# Reading a nanobody's interface with a carrier domain, swap by swap

The target is a carrier domain-containing protein from Eubacteriales: MEEKIKKIVQMALEEVNEDADEVIEYGENTALFGKGEGMDSFSFVTLISNIEEQIQEQFGKEVYLVSDQVYEKKYNPFATIGSLEKYIAEQVQEEA

The starting binder is a nanobody, numbered sequentially along its chain: QVQLVESGGGLVQAGGSLRLSCVVSGSGFDEYDKGWYRQAPGKQRELVAAIYSDGRLVYVDSVKGRFTISKDNAKKTVYLQMNSLKPEDTADYFCNLVRLGGPPTMVWGQGTQVTVSS

Modelled complex:
């Protein structure tokens, strides 16, 4: 599970980077947004959409990563790649 | 809260035109960056055109000169004028609103099908 999630995020980020002016390198502590430097909003939308599609293809689960559940977390799921991967793992493991 | 309803899709011959509409209900229309995406069967959803809340416009290269995104703030509506349509433009078209401040907000419509026959 953890390895599949890392590959899903890595591949989704590579696709976003193909059209991006500023490339976001894959890494656990790589910032996405929330520290004053912002990811382009449509790059964010594309990243999330690609991840959600791959989660359905590989885990058979329909997840919505940008939802009210974000407000219930005790961390910011979108601060870094690592926090995003943690959040995805939590959403995939939940009984849906 | 915020809901999107797309309309204007349909079947059209190559070279034809369609105008898609995306009516937004709820608050905050002006604050969102607004986009049109499309998804053909077996392919990933891709950005087609966008209008940022600050007025900047973006188009994917394959539609430049053929498609025009616009908005009407009074009607809370986003438009996509599609001219010189090609069979390659056949897809489900989705309206999207996004705001990245604090917790992000992202909203999709249900989609409207565009089919371009050769």
């Amino acid at each position: 599970m953890e390895e599949k999630i890392k590959k899903i995020v890595q591949m989704a980020l590579e696709e976003v980077n193909e059209d991006a002016d500023e490339v976001i390198e894959y890494g656990e502590n790589t910032a996405l947004f929330g520290k004053g430097e912002g990811m382009d909003s449509f790059s964010f939308v594309t990243l999330i959409s690609n991840i959600e599609e791959q989660i359905q293809e590989q885990f058979g689960k329909e997840v919505y990563l940008v939802s009210d559940q974000v407000y219930e977390k005790k961390y910011n799921p979108f601060a870094t790649i690592g926090s995003l991967e943690k959040y995805i793992a939590e959403q995939v493991q939940e009984e849906a | 809260q915020v809901q999107l309803v797309e309309s204007g899709g349909g079947l059209v011959q190559a070279g034809g035109s369609l105008r898609l509409s995306c009516v937004v209900s709820g608050s905050g229309f002006d604050e969102y960056d607004k986009g049109w995406y499309r998804q053909a069967p077996g392919k990933q959803r891709e950005l087609v055109a966008a209008i940022y809340s600050d007025g900047r416009l973006v188009y994917v290269d394959s539609v430049k000169g053929r498609f025009t995104i616009s908005k009407d703030n009074a009607k809370k509506t986003v438009y996509l004028q599609m001219n010189s349509l090609k069979p390659e433009d056949t897809a489900d078209y989705f309206c999207n609103l996004v705001r990245l401040g604090g917790p992000p907000t992202m909203v999709w419509g249900q989609g409207t099908q565009v089919t371009v026959s050769s």

All structures and binding effects described here are computer predictions rather than laboratory measurements.

## 1. G102→T and T105→V

Do G102→T and T105→V, both in the binder's CDR3 loop, reduce affinity for the target? No, predicted affinity increases, and this mutant replaces the starting design as the reference.

T102 brushes the target's N76, where glycine had no steady contact, and position 105 still only grazes the target's V66. The binder's P103 also gains contact with V70. The two branched side chains may steady the loop, though neither can be credited alone.

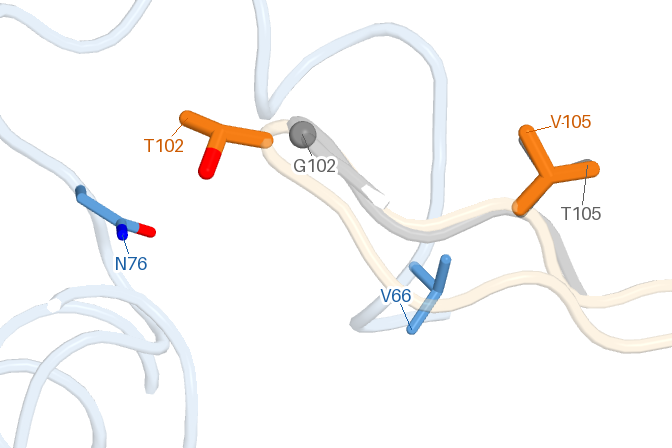
G102→T and T105→V near the target's V66 and N76, with old side chains gray, new ones orange and target residues blue. The close-ups each come from a single predicted structure, whose polar contacts are dashed; the text goes by what most predictions agree on, which may be fewer bonds.

## 2. T102→D and V105→T

Would I regret ordering T102→D with V105→T? Probably, since modelled binding gets worse. The reference keeps T102 and V105.

The light touches on the target's N76 and V66 persist, so contacts don't explain the loss. Both swaps make CDR3 more polar, which could affect its shape or the cost of shedding water.

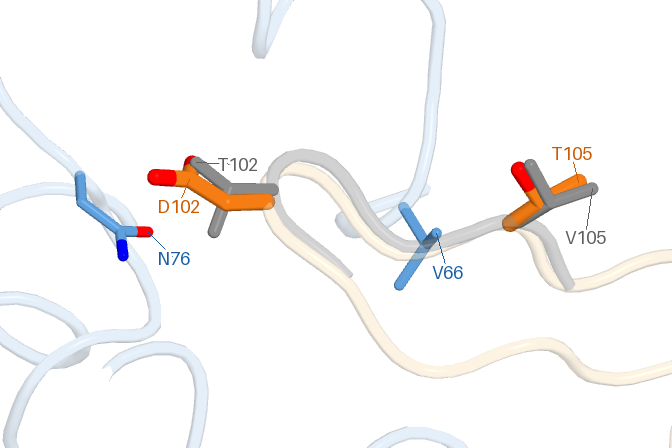
T102→D and V105→T with the target's V66 and N76.

## 3. D30→I

True or false: the D30→I mutant binds less tightly than the reference. False; predicted binding is roughly equal, and D30 stays.

Neither side chain at this CDR1 position makes steady contact with the target. A hydrophobic group has little to offer when there is no surface to bury it against.

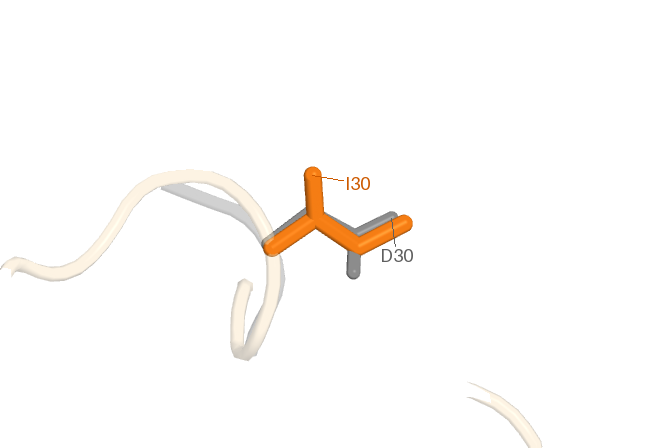
D30→I, with no target residue close enough to be drawn.

## 4. L100→I and P104→D

Do L100→I and P104→D weaken the interaction? Yes, computed affinity falls sharply, and both are dropped.

In the reference, these CDR3 residues share an aromatic patch on the target: L100 lies against F33, S41 and F44, and P104 against F33, F44 and F78. The mutant cannot be placed reliably on the target. Replacing a rigid, nonpolar ring with a charge beside phenylalanines is a plausible cause, but isoleucine's different branching may also matter.

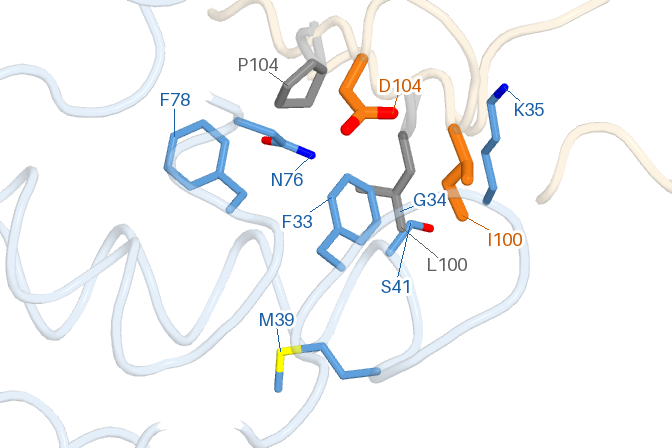
L100→I and P104→D with target residues including F33, S41 and F78.

## 5. D33→Y and Y52→P

Is D33→Y with Y52→P an order I'd regret? Very likely; predicted binding is far worse, so the reference stands.

The binder's D33, in CDR1, normally hydrogen-bonds to the target's S41, while Y52, in CDR2, hydrogen-bonds to D40. Both rest against F42. No trustworthy bound arrangement emerges for the mutant. Tyrosine might crowd the site, or proline might distort CDR2.

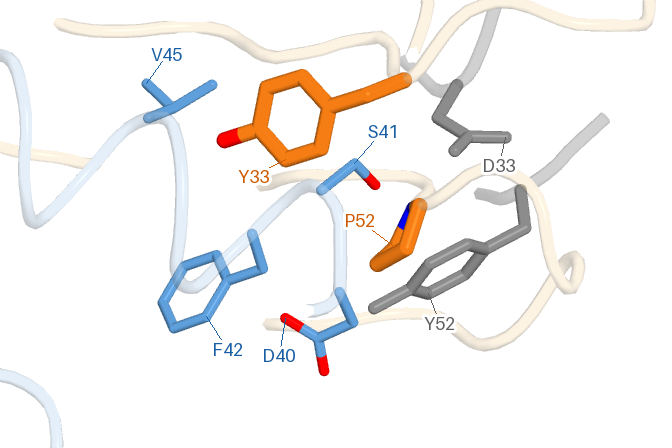
D33→Y and Y52→P with the target's D40, S41, F42 and V45.

## 6. Y52→L

True or false: Y52→L loosens the binder's hold. False; modelled binding is about the same, and the swap is not adopted.

Leucine gives up tyrosine's contacts with the target's D40 and F42 and only skims S41. The binder's D33 and Y37 also lose contact with F42, but its V58 now meets that ring, perhaps compensating. The hydrogen bond to D40 looks dispensable.

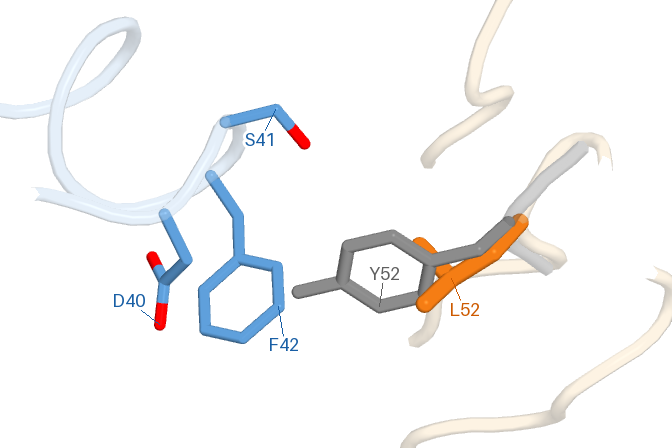
Y52→L with the target's D40, S41 and F42.

## 7. Y52→S

Does the smaller side chain of Y52→S reduce affinity? No, predicted affinity seems steady, and the reference keeps Y52.

Serine loses the bond to the target's D40 and hardly reaches F42. In the binder's framework, Y37 loses its contacts with F42 and T46, while Q39 gains a hydrogen bond to the target's E53. Position 52 apparently needs no aromatic ring.

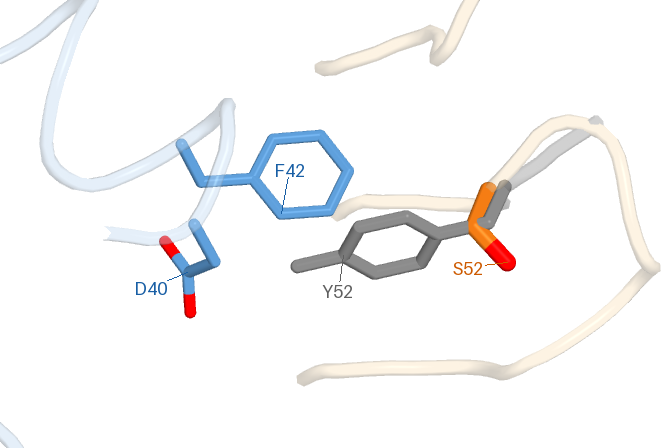
Y52→S with the target's D40 and F42.

## 8. T102→L

Would I be sorry to have ordered T102→L? Not really; computed binding is essentially unchanged. T102 stays.

Leucine, like threonine, just brushes the target's N76, so its extra nonpolar surface seems to go unused. Elsewhere, one framework hydrogen bond replaces another: the binder's Q44 lets go of E15, and its Q39 picks up E53.

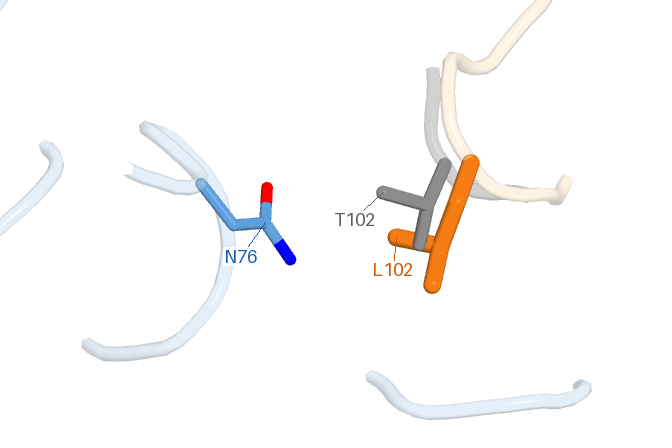
T102→L beside the target's N76.

## 9. Y52→R and L100→H

True or false: the mutant with Y52→R and L100→H binds less tightly. True, predicted binding is weaker, and neither swap is kept.

R52 forms a salt bridge with the target's D40 and still lies against F42. H100 keeps F33 but trades S41 and F44 for G36 and a hydrogen bond to the backbone of G34. The binder's Y37 also loses F42 and T46. The new polar bonds may not repay the lost packing, although the two swaps can't be separated.

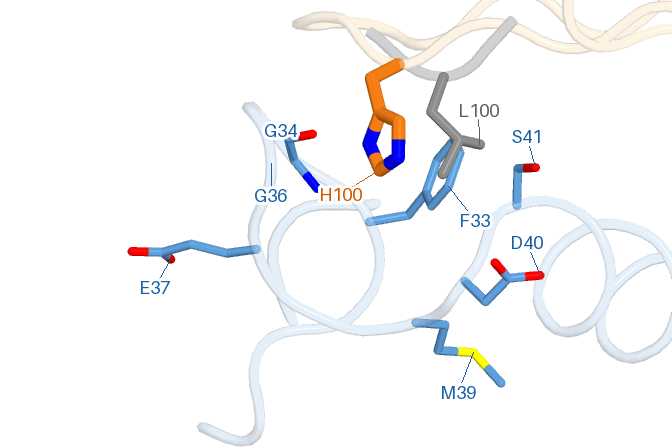
L100→H with target residues including F33, G34, G36 and S41.

## 10. N96→G

Does N96→G cost the binder affinity? Yes, a great deal in the prediction, so N96 remains.

Asparagine, at the base of CDR3, sits against the target's V45, whereas glycine makes no steady contact. The binder's M106 newly reaches F44, yet the mutant still suffers. So large a loss from one small contact suggests that N96 also supports the loop, which glycine would leave more flexible.

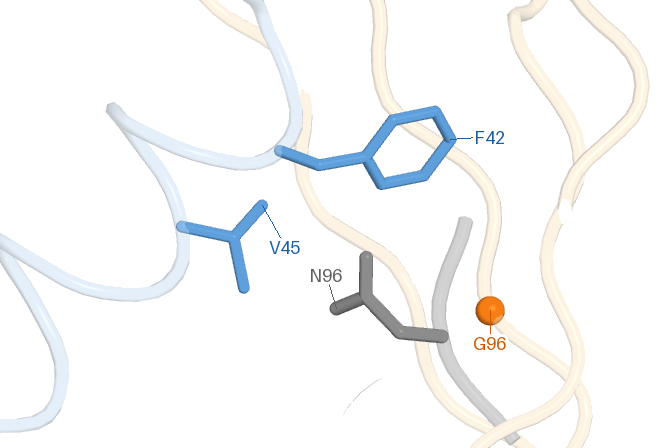
N96→G with the target's F42 and V45.

## 11. G35→R and L100→D

Would I regret pairing G35→R with L100→D? Almost certainly; modelled binding is much worse, and both are discarded.

The binder's G35, at the end of CDR1, lightly touches the target's F42, and L100 covers F33, S41 and F44. With both replaced, the predicted docking becomes unreliable. Each swap brings a charge to aromatic surface, and arginine adds considerable bulk, so either could be responsible.

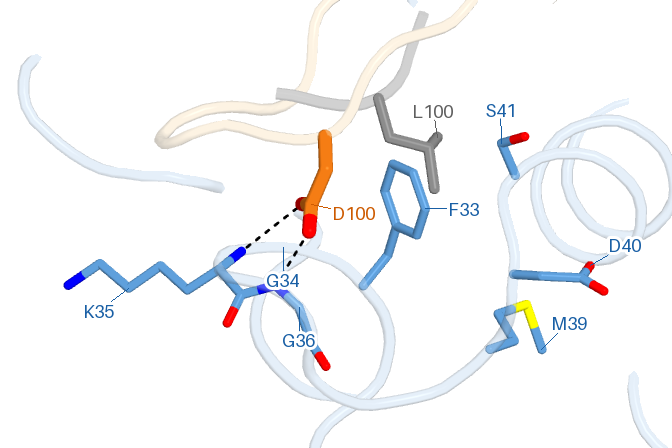
L100→D with target residues including F33, D40 and S41.

## 12. Y52→R and L100→V

True or false: Y52→R with L100→V gives looser binding than the reference. True, computed binding declines, and the reference is unchanged.

R52 again pairs with the target's D40, and the binder's Y37 again loses F42 and T46. Valine retains F33 and S41 but falls short of F44. Y52→S lost the same Y37 contacts at no evident cost, which hints that reaching F44 matters, though arginine itself may be unfavorable.

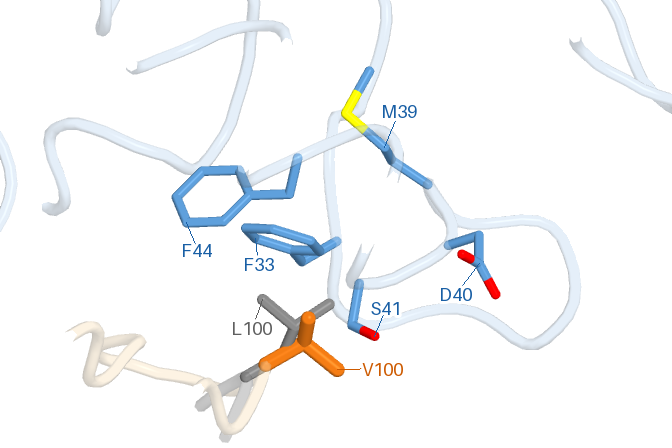
L100→V with target residues including F33, S41 and F44.

## 13. G35→L and V98→P

Do G35→L and V98→P lower affinity? Yes, predicted affinity drops steeply, and neither is carried forward.

V98, in CDR3, normally nestles against the target's S41, F42 and V45, with the binder's G35 also close to F42. How the mutant would sit is uncertain. Leucine may overfill the space by F42, while proline removes a backbone hydrogen-bond donor and may bend CDR3.

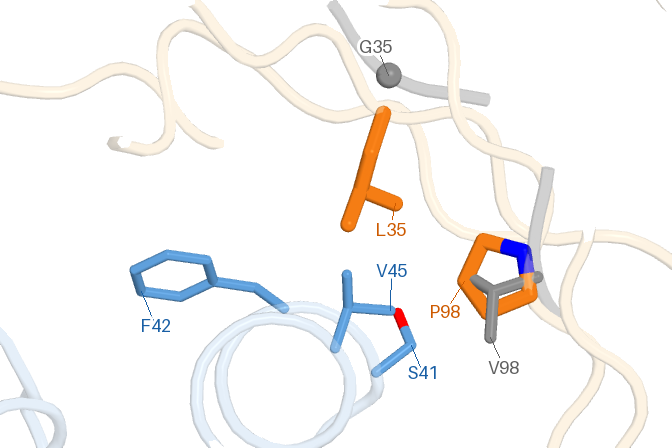
G35→L and V98→P with the target's S41, F42 and V45.

## 14. M106→I

Is M106→I a swap I'd regret ordering? No, it improves predicted binding, and this mutant becomes the reference, with T102, V105 and I106.

Isoleucine keeps methionine's contacts with the target's V45, I48 and V66 and adds F44. Its branched, less flexible side chain probably fits this hydrophobic surface more snugly. Because this CDR3 swap comes alone, the gain can be assigned to it.

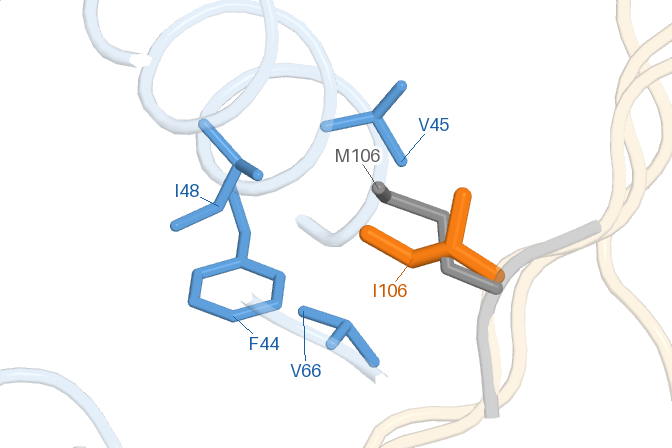
M106→I with the target's F44, V45, I48 and V66.

## 15. G35→E

True or false: G35→E makes the binder hold less tightly. True, and by a wide margin in the model. G35 is retained.

Glutamate adds a hydrogen bond to the target's S41. However, the binder's D33 comes away from F42, and its Y37 loses hydrogen bonds to T46 and the F42 backbone. Together with the arginine and leucine mutants, this suggests that there is little room for a large side chain here.

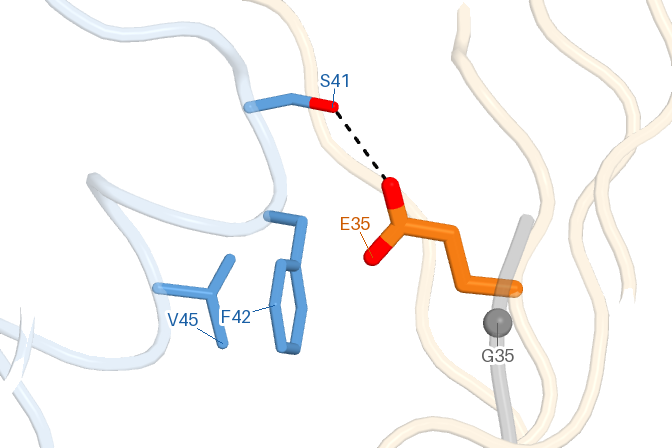
G35→E with the target's S41, F42 and V45.

## 16. V105→T and I106→M

Does restoring two starting residues, V105→T and I106→M, reduce affinity? Yes, expected affinity decreases, so V105 and I106 stay.

Methionine still meets the target's V45, I48 and V66 but loses F44, mirroring mutant 14. Position 105 grazes V66 either way. The return to methionine could explain the decline, leaving valine's own contribution unresolved.

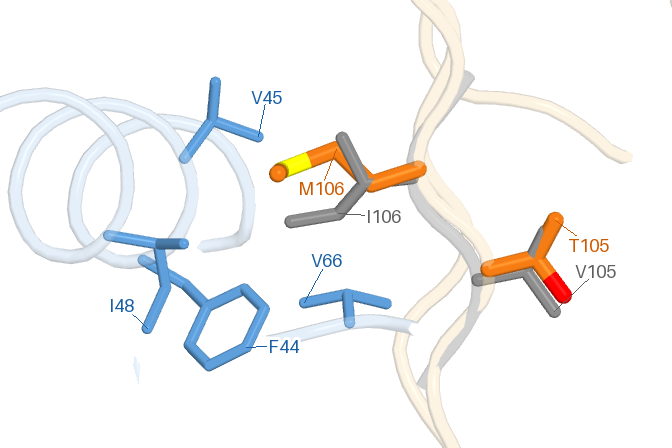
V105→T and I106→M with the target's F44, V45, I48 and V66.

## 17. N96→W

Would ordering N96→W be a cause for regret? Very probably; predicted binding is far worse, and the swap is rejected.

In the current reference, N96 only skims the target's F42 and V45. Tryptophan presses against V45, but the binder's D33 and Y37 lose F42, and a new salt bridge from the binder's R45 to the target's E52 brings no rescue. Since glycine also fared badly, this position seems to need a side chain of modest size.

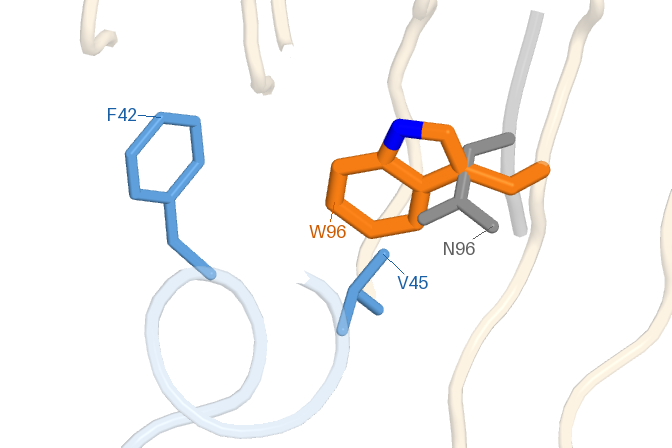
N96→W with the target's F42 and V45.

## 18. L100→S and P103→K

True or false: L100→S with P103→K binds less tightly than the reference. True, computed binding is much weaker, and both swaps are left out.

Serine keeps only the target's F33, losing S41 and F44. Lysine gives up proline's packing against V70 and Y71 for a glancing touch on the similarly charged K73. The binder's P104 also loses F44, V66 and F78, suggesting that the pair disrupts CDR3's hydrophobic seating.

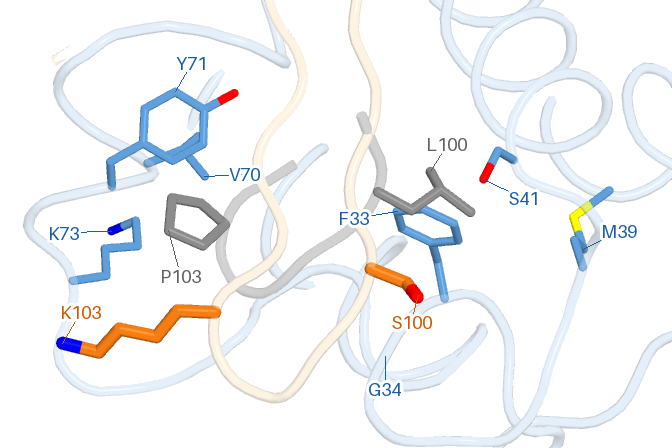
L100→S and P103→K with target residues including F33, S41, V70, Y71 and K73.

## The resulting design

The best design overall is mutant 14, carrying G102→T, T105→V and M106→I. It is predicted to bind far better than the starting nanobody, with moderate confidence in the modelled interface.

Its sequence is: QVQLVESGGGLVQAGGSLRLSCVVSGSGFDEYDKGWYRQAPGKQRELVAAIYSDGRLVYVDSVKGRFTISKDNAKKTVYLQMNSLKPEDTADYFCNLVRLGTPPVIVWGQGTQVTVSS

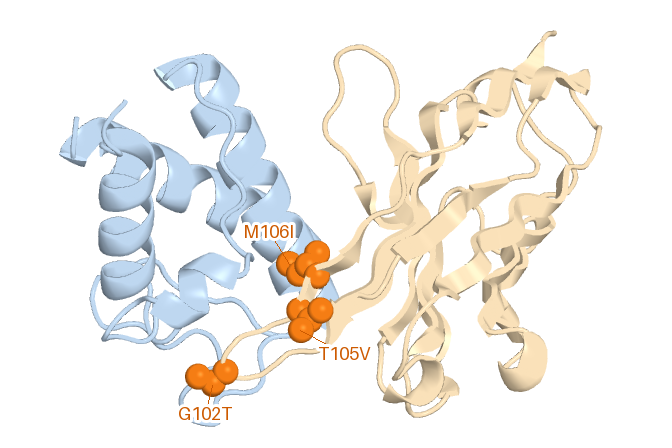
The final complex, with the target pale blue, the binder pale orange and side chains that differ from the start as orange spheres.

## What this target wants from a binder

The predictions favor close, nonpolar packing on the target's helix bearing F42, F44, V45 and I48 and on the neighboring loops. The binder's CDR3 supplies much of it: V98 on F42 and V45, L100 on F33 and F44, P103 on V70 and Y71, and P104 on F33, F44, V66 and F78. The clearest single gain is a branched isoleucine at 106 that reaches F44. T102 and V105 are favored as a pair, despite their scant contact.

Around the target's F42, the models prefer glycine at binder position 35 and modestly sized asparagine at 96. The binder's Y37, L47 and A50 line this site, with D33 bonding to the target's S41. Position 52 tolerates leucine or serine, 102 accepts leucine, and 30 accepts isoleucine.

The predictions argue against large side chains at 35, either extreme of size at 96, and polar or charged replacements for CDR3's hydrophobic contacts, though that last lesson rests on paired swaps. Both mutants that introduce proline also fare badly, again in pairs. An extra hydrogen bond or salt bridge is not expected to help if it comes at the expense of the existing packing.